# Tuning a minibinder against an Acinetobacter PAAR protein

The target is a PAAR domain-containing protein from Acinetobacter.

Target sequence: MSLPIIVEGDLTTTGGRLIPSQTARKSNGKNIIVLGDKFFCPICKKIGSTVQASSLQFCNSIGVVYHGCKVQCGCPGNHIVMSTQSVDLT

Starting binder: MKEFIEFVRELKEKLKNNSSLRIIILNIIYMIEMFGLSEEYEEIKEIYDYLYEYRYKIDDASKEEKKEAKKRMKIILEKLEKVFEELEANN

In silico complex, binder last:
Amino acid sequence: MSLPIIVEGDLTTTGGRLIPSQTARKSNGKNIIVLGDKFFCPICKKIGSTVQASSLQFCNSIGVVYHGCKVQCGCPGNHIVMSTQSVDLT
Amino acid sequence: MKEFIEFVRELKEKLKNNSSLRIIILNIIYMIEMFGLSEEYEEIKEIYDYLYEYRYKIDDASKEEKKEAKKRMKIILEKLEKVFEELEANN
């Protein structure tokens, strides 16, 4: 069972919603998230981004982000993206 | 605030260049949410509610519906720029 990919509107552990940059690939009608895609962090009030992605799956030569990939914003500690689909799969 | 002022100006340019309306809508509504602006400004709330409902429907919307959405996006981007400029100036 592979980890689900992240799509627009999925949440970081700090409550930020992921904003896509690519329109070429969708999952269930939602744009997928790639490395460097942004979110607004409601905790630190800064623009954050995805900083980890797949080395095996790409969209326009940019790595595809999956459940558990790291993000970076102004908050201390380690933060990740979470897929709503991973909840449904378990 | 300067980071967000520049970001709003980038969104204005993307809107002129017929970039994905869906992506622009998502940027707008999430930025409003982060600063809680819909609770302080009635006109922001009205446009926020409209864009939030349309965020996933916009891709399949008619030409007329897309034109209305673009009109509202232009309005809200001007308002957001002013709000952020005031916040920057009044710090």

Every complex described here is a computer model, so structures and binding outcomes alike are predictions rather than measurements.

## 1. What do E3M and Y56I do together?

Predicted binding is essentially unchanged, and the starting design remains the parent. In the binder's first helix, Met3 rests against the target's Ile47 just as Glu3 does. In the third helix, Tyr56 only grazes the target, so Ile56 gives up little by making no lasting contact.

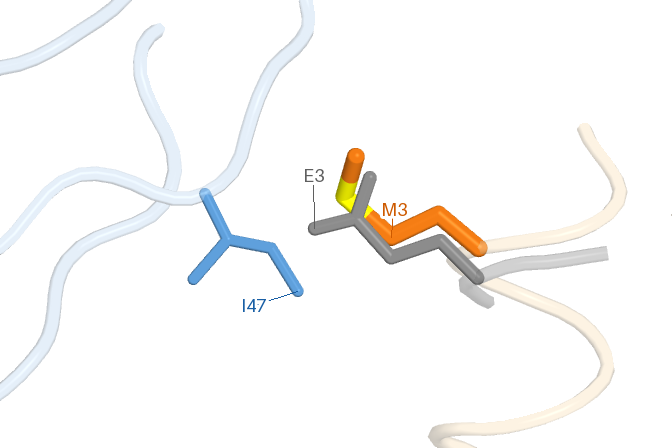
E3M beside the target's Ile47, with the old side chain in gray, the new one in orange and target residues in blue. Here and below, any dashes link polar atoms that lie close in one sampled model; a bond that most other predictions lack is treated as absent in the text.

## 2. Does F4Y make a difference in the first helix?

The mutant ranks level with the parent and is set aside. The binder's Phe4 lies against the target's Phe40, Lys46 and Ile47. Tyrosine keeps the ring, trades Lys46 for Lys45 and hydrogen bonds to the Lys45 backbone, with no evident net benefit.

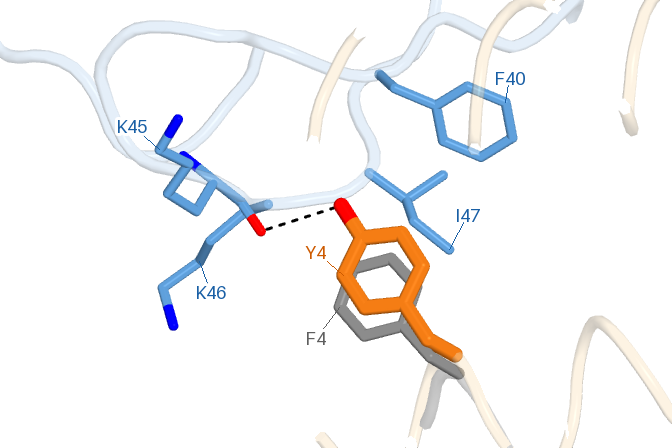
F4Y with the target's Phe40, Lys45, Lys46 and Ile47.

## 3. How does R22Y fare in the second helix?

It is predicted to bind better and becomes the parent. The binder's Arg22 forms a salt bridge with the target's Glu8 and a hydrogen bond to the Gly29 backbone. Tyr22 instead both hydrogen bonds to Glu8 and packs against it. A rigid ring with a polar tip may suit this loop residue better than a flexible, charged chain.

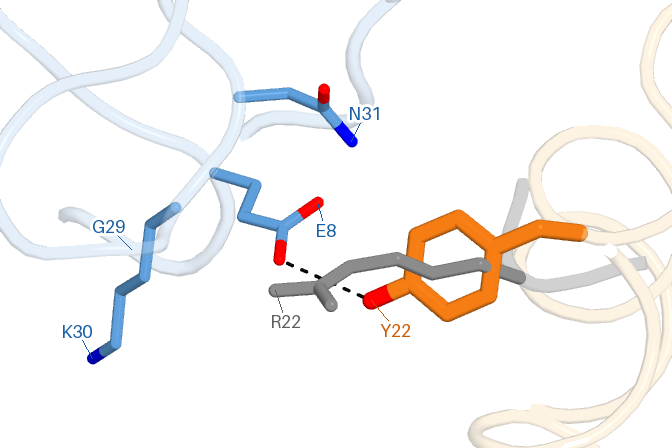
R22Y with the target's Glu8, Gly29, Lys30 and Asn31.

## 4. What comes of pairing F4L with I23V?

The result is a large predicted loss, so the parent stays. Leu4 still reaches the target's Phe40 and Ile47, but loses Lys45 and Lys46, both of which Phe4 touches in this parent. Ile23 sits against the target's Pro20, Ser21 and Thr23, a loop that the shorter valine only skims. Either mutation could be responsible.

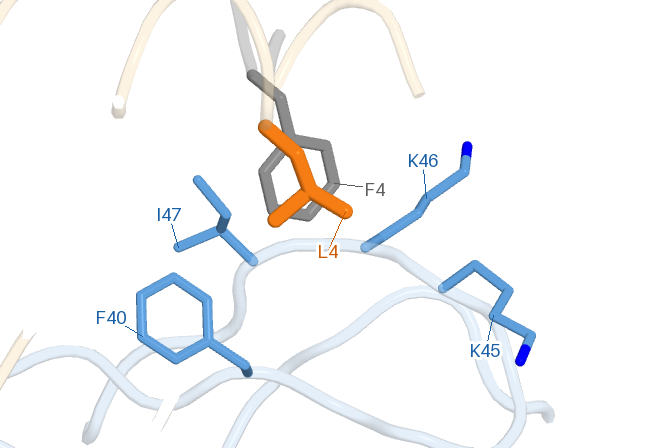
F4L with the target's Phe40, Lys45, Lys46 and Ile47.

## 5. What about E3L on its own?

This mutant is less likely to bind, by the model, and is dropped. The parent's Glu3 now lies along the target's Lys46 and Ile47 and hydrogen bonds to the Ile47 backbone. Leucine cannot form that bond and hardly reaches Ile47, so its branched, nonpolar side chain seems a poorer fit.

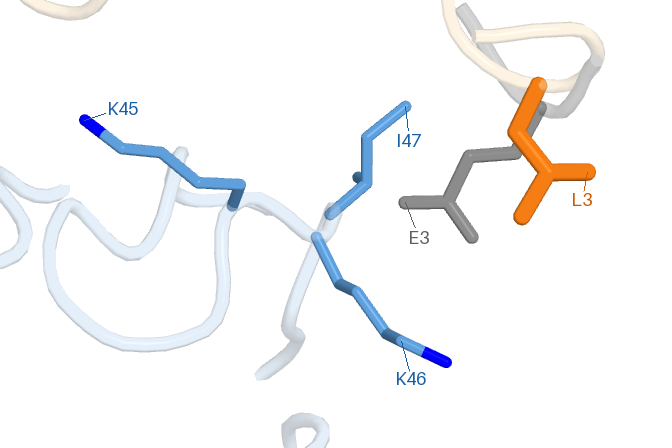
E3L with the target's Lys45, Lys46 and Ile47.

## 6. How do E3Q and Y22I work as a pair?

They rank much worse, and neither is kept. Gln3 preserves the packing and backbone hydrogen bond with the target's Ile47, though it loses Lys46. Ile22 has no hydroxyl to offer the target's Glu8 and only brushes it. The binder's Tyr56 picks up a hydrogen bond to Glu8, apparently without compensating. Losing Tyr22 is the likelier cause, but the pairing leaves that unproven.

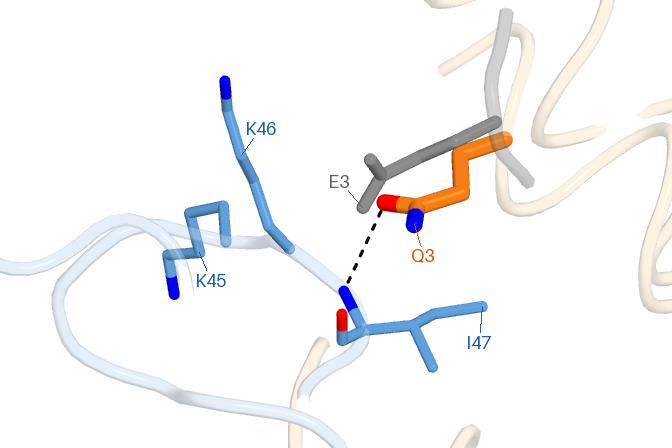
E3Q with the target's Lys45, Lys46 and Ile47.

## 7. What happens with E3R and M31W?

Together they are predicted to impair binding severely and are discarded. The model cannot place this binder reliably, so there are no new contacts to interpret. Arg3 would bring positive charge near the target's Lys46, and tryptophan might crowd the spot where Met31 meets the target's Phe40, but both ideas are conjecture.

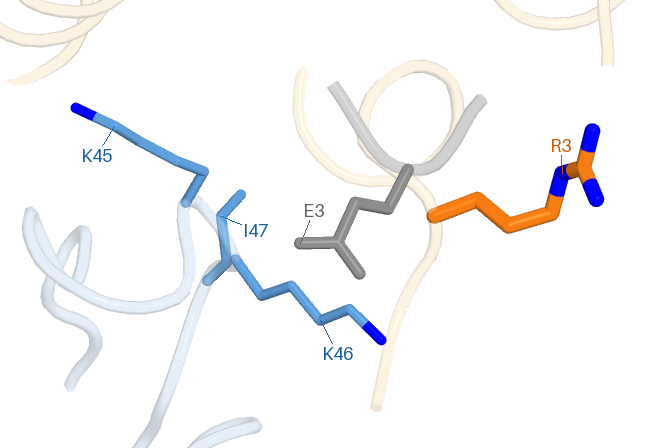
E3R with the target's Lys45, Lys46 and Ile47.

## 8. What does F4Y do alongside S19G?

The pair brings a predicted gain and becomes the new parent. Tyr4 again packs against the target's Phe40, Lys45 and Ile47 and hydrogen bonds to the Lys45 backbone, while the binder's Met34 regains contact with Lys45. Binder position 19, in a loop, makes no stable contact as either serine or glycine, though glycine may let the loop turn more easily. F4Y alone was neutral in an earlier parent, so the credit cannot be assigned.

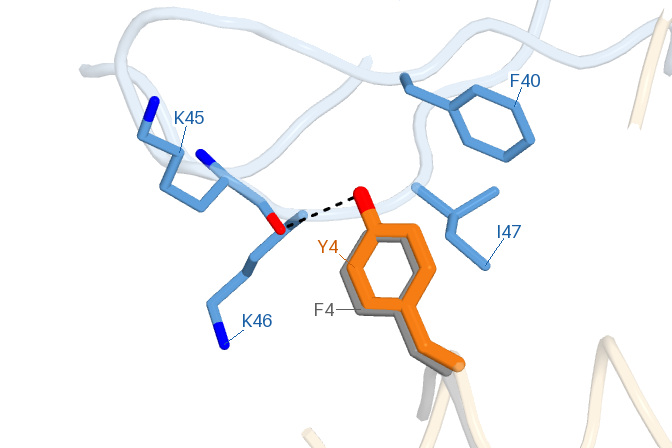
F4Y with the target's Phe40, Lys45, Lys46 and Ile47.

## 9. Does F35W shift anything?

Predicted binding stays about the same, and the mutation is not adopted. The binder's Phe35, in the second helix, has no persistent contact with the target. The larger tryptophan reaches the target's Lys45, but an extra contact need not make a better design.

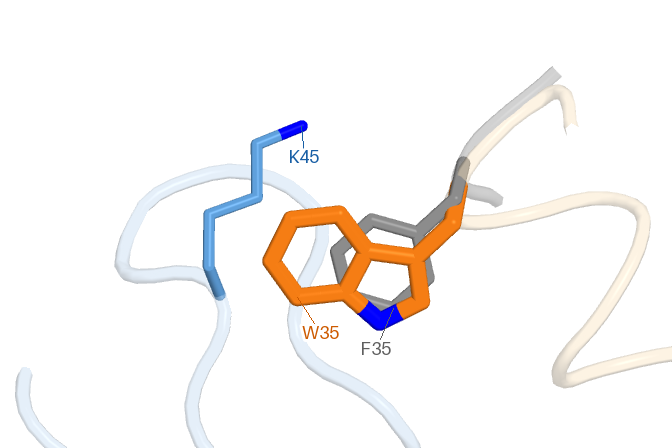
F35W beside the target's Lys45.

## 10. Where do E33I and F35V lead?

The mutant is predicted to bind far worse, and the parent stands. Ile33 removes the salt bridge between the binder's Glu33 and the target's Arg17. Val35, like Phe35, stays clear of the target, but its small, branched side chain could support the helix less well. Both changes may contribute.

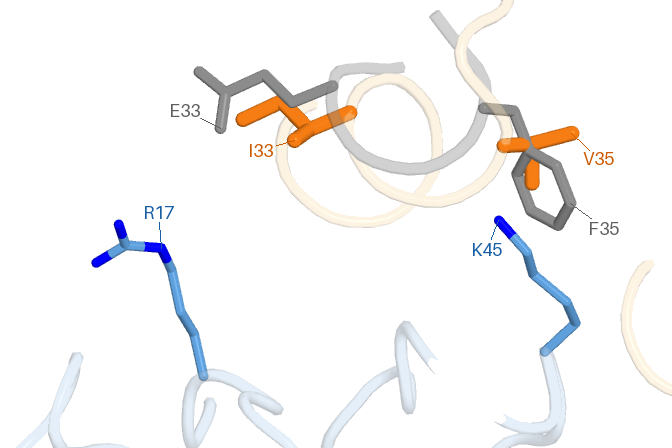
E33I and F35V with the target's Arg17 and Lys45.

## 11. What is the effect of E3D with Y30G?

The model sees little difference, so the parent is retained. Asp3 still touches the target's Ile47 but loses the backbone hydrogen bond and Lys46. Gly30 gives up the ring that covers the target's Arg17, Ile19 and Phe40. The contacts do not explain why so much can go at so little predicted cost.

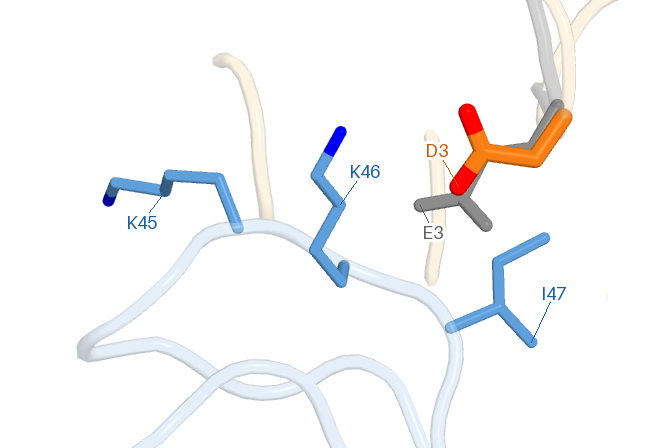
E3D with the target's Lys45, Lys46 and Ile47.

## 12. How does Y4I compare with the parent?

It ranks far worse and is left behind. Ile4 touches only the target's Ile47, giving up Phe40, Lys45 and the hydrogen bond to the Lys45 backbone. This single mutation suggests that being hydrophobic is not enough here: the position seems to need the reach and flat face of an aromatic ring.

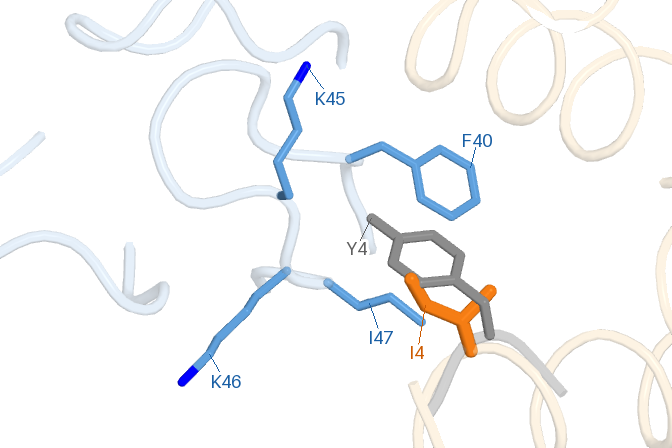
Y4I with the target's Phe40, Lys45, Lys46 and Ile47.

## 13. What follows from I23T and M34L?

The pair is predicted to be roughly neutral and is not carried forward. The binder's Thr23 keeps the target's Pro20 while letting go of the rest of that loop. Leu34 holds the target's Pro42 and Lys45 but loses the contact that Met34 makes with Phe40. Both second-helix positions seem to allow some trimming.

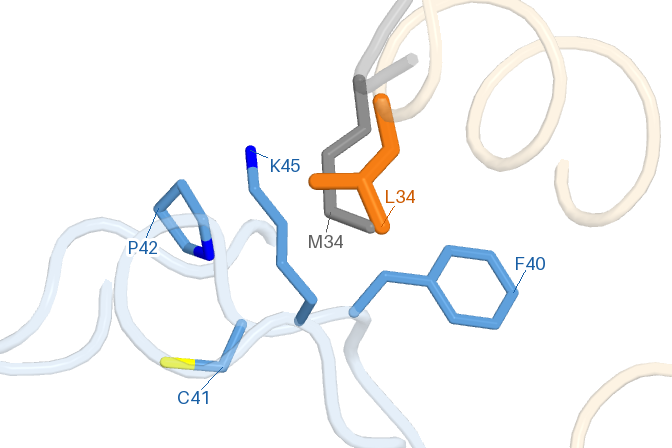
M34L with the target's Phe40, Cys41, Pro42 and Lys45.

## 14. And Y4L combined with R9K?

This mutant is much less likely to bind, by the model, and is rejected. Leu4 keeps the target's Phe40 and Ile47 but loses both packing and hydrogen bonding with Lys45. Binder position 9 has no regular contact with either side chain. Suspicion falls on the missing ring, in line with Y4I, although R9K is not tested alone.

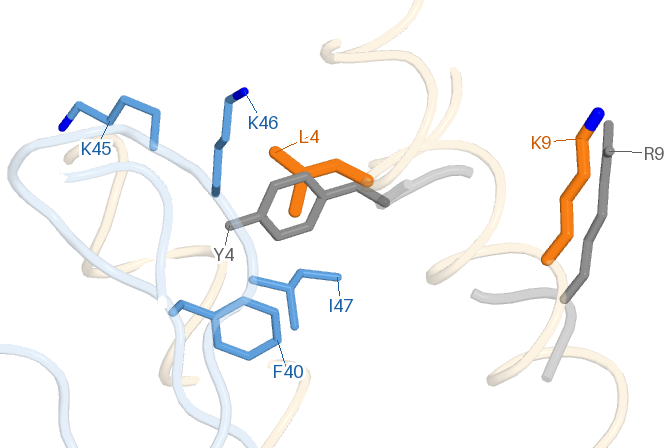
Y4L and R9K with the target's Phe40, Lys45, Lys46 and Ile47.

## 15. What does L26A change?

It gives a predicted loss, so Leu26 stays. That leucine, in the binder's second helix, packs against the target's Pro20. Alanine falls short of the proline and only grazes the target's Ile19, probably leaving a gap in a small hydrophobic patch.

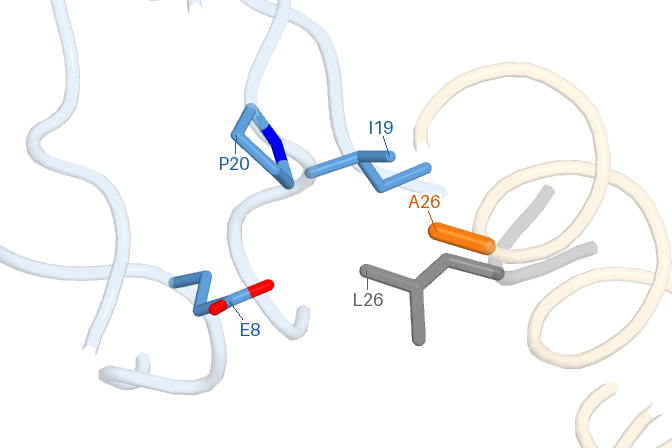
L26A with the target's Glu8, Ile19 and Pro20.

## 16. How do L26M and E33R fare?

They are predicted to impair binding, and the parent is unchanged. Met26 also misses the target's Pro20, hinting that leucine's shape matters as well as its size. Arg33 breaks the salt bridge and puts a like charge near the target's Arg17. The two effects cannot be separated.

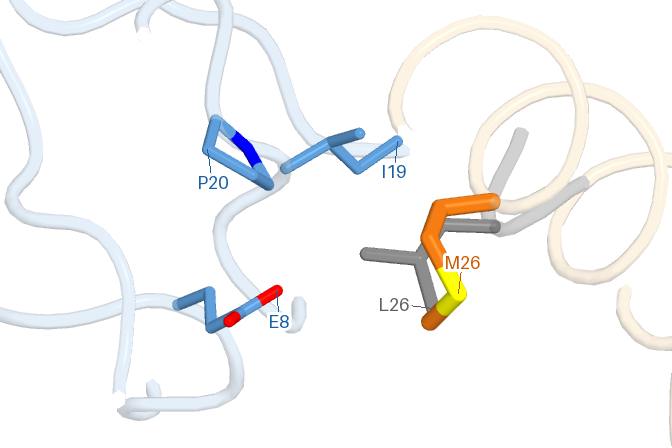
L26M with the target's Glu8, Ile19 and Pro20.

## 17. What do F7Y and N27P do together?

The mutant ranks better and takes over as the parent. In the first helix, Tyr7 keeps the contacts that Phe7 makes with the target's Phe40 and Ile47. In the second, Asn27 touches only the target's Ile19, whereas Pro27 also reaches Phe40. Proline often disrupts helices, but its nonpolar ring may suit this hydrophobic surface. Neither mutation is tested alone, so the predicted gain belongs to the pair.

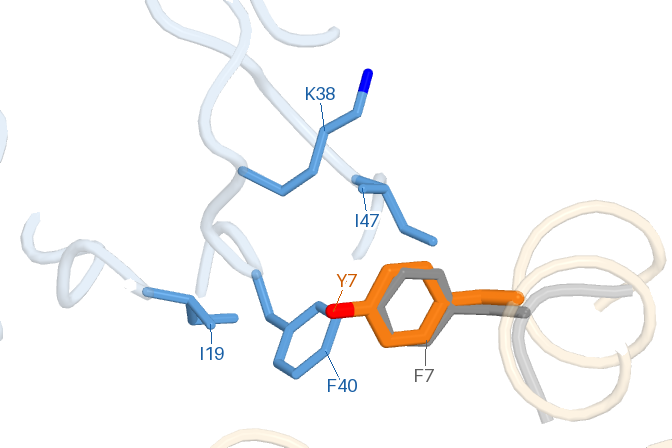
F7Y with the target's Ile19, Lys38, Phe40 and Ile47.

## 18. Does F35L matter?

It is predicted to bind worse and is not kept. Neither Phe35 nor Leu35 holds a contact with the target, yet the binder's Ile23 loses its packing on the target's Pro20. The cause is unclear. An indirect role for a large ring would fit the neutral tryptophan and the unfavorable valine-containing mutant.

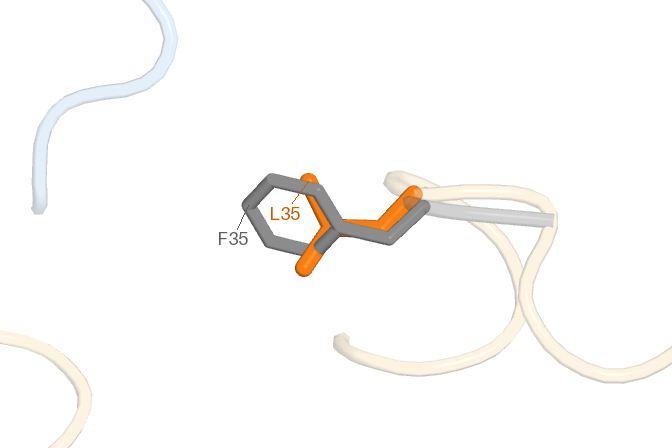
F35L, with no target residue near enough to be drawn.

## What does this target want from a binder?

The best design is mutant 17, which carries F4Y, F7Y, S19G, R22Y and N27P. It is predicted to bind far better than the starting design, and the model is confident about its interface.

Final binder: MKEYIEYVRELKEKLKNNGSLYIIILPIIYMIEMFGLSEEYEEIKEIYDYLYEYRYKIDDASKEEKKEAKKRMKIILEKLEKVFEELEANN

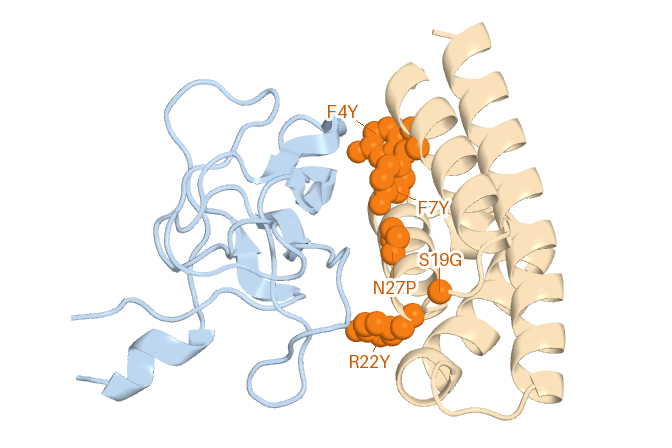
The final complex, with the target in pale blue, the binder in pale orange and side chains that differ from the start as orange spheres.

The modeled interface centers on the target's Phe40, surrounded by the binder's Tyr4, Tyr7, Pro27, Tyr30, Met31 and Met34. The predictions most clearly favor an aromatic ring at binder position 4, spanning the target's Phe40, Lys45 and Ile47. Tyr7 and Pro27 are favored as a pair.

At the target's loops, the predictions favor tyrosine at binder position 22, to pack and hydrogen bond with Glu8, and leucine at 26, to meet Pro20. They also lean toward glutamate at 33, opposite the target's Arg17, though that evidence comes only from double mutants. Glutamate suits position 3, but its hydrogen bond appears dispensable, and positions 23, 30 and 34 tolerate certain smaller residues in paired changes.

The changes to avoid, by the model, are aliphatic side chains at binder position 4, leucine at 3, alanine at 26 and the loss of the aromatic ring at 35, even though that ring makes no steady contact with the target.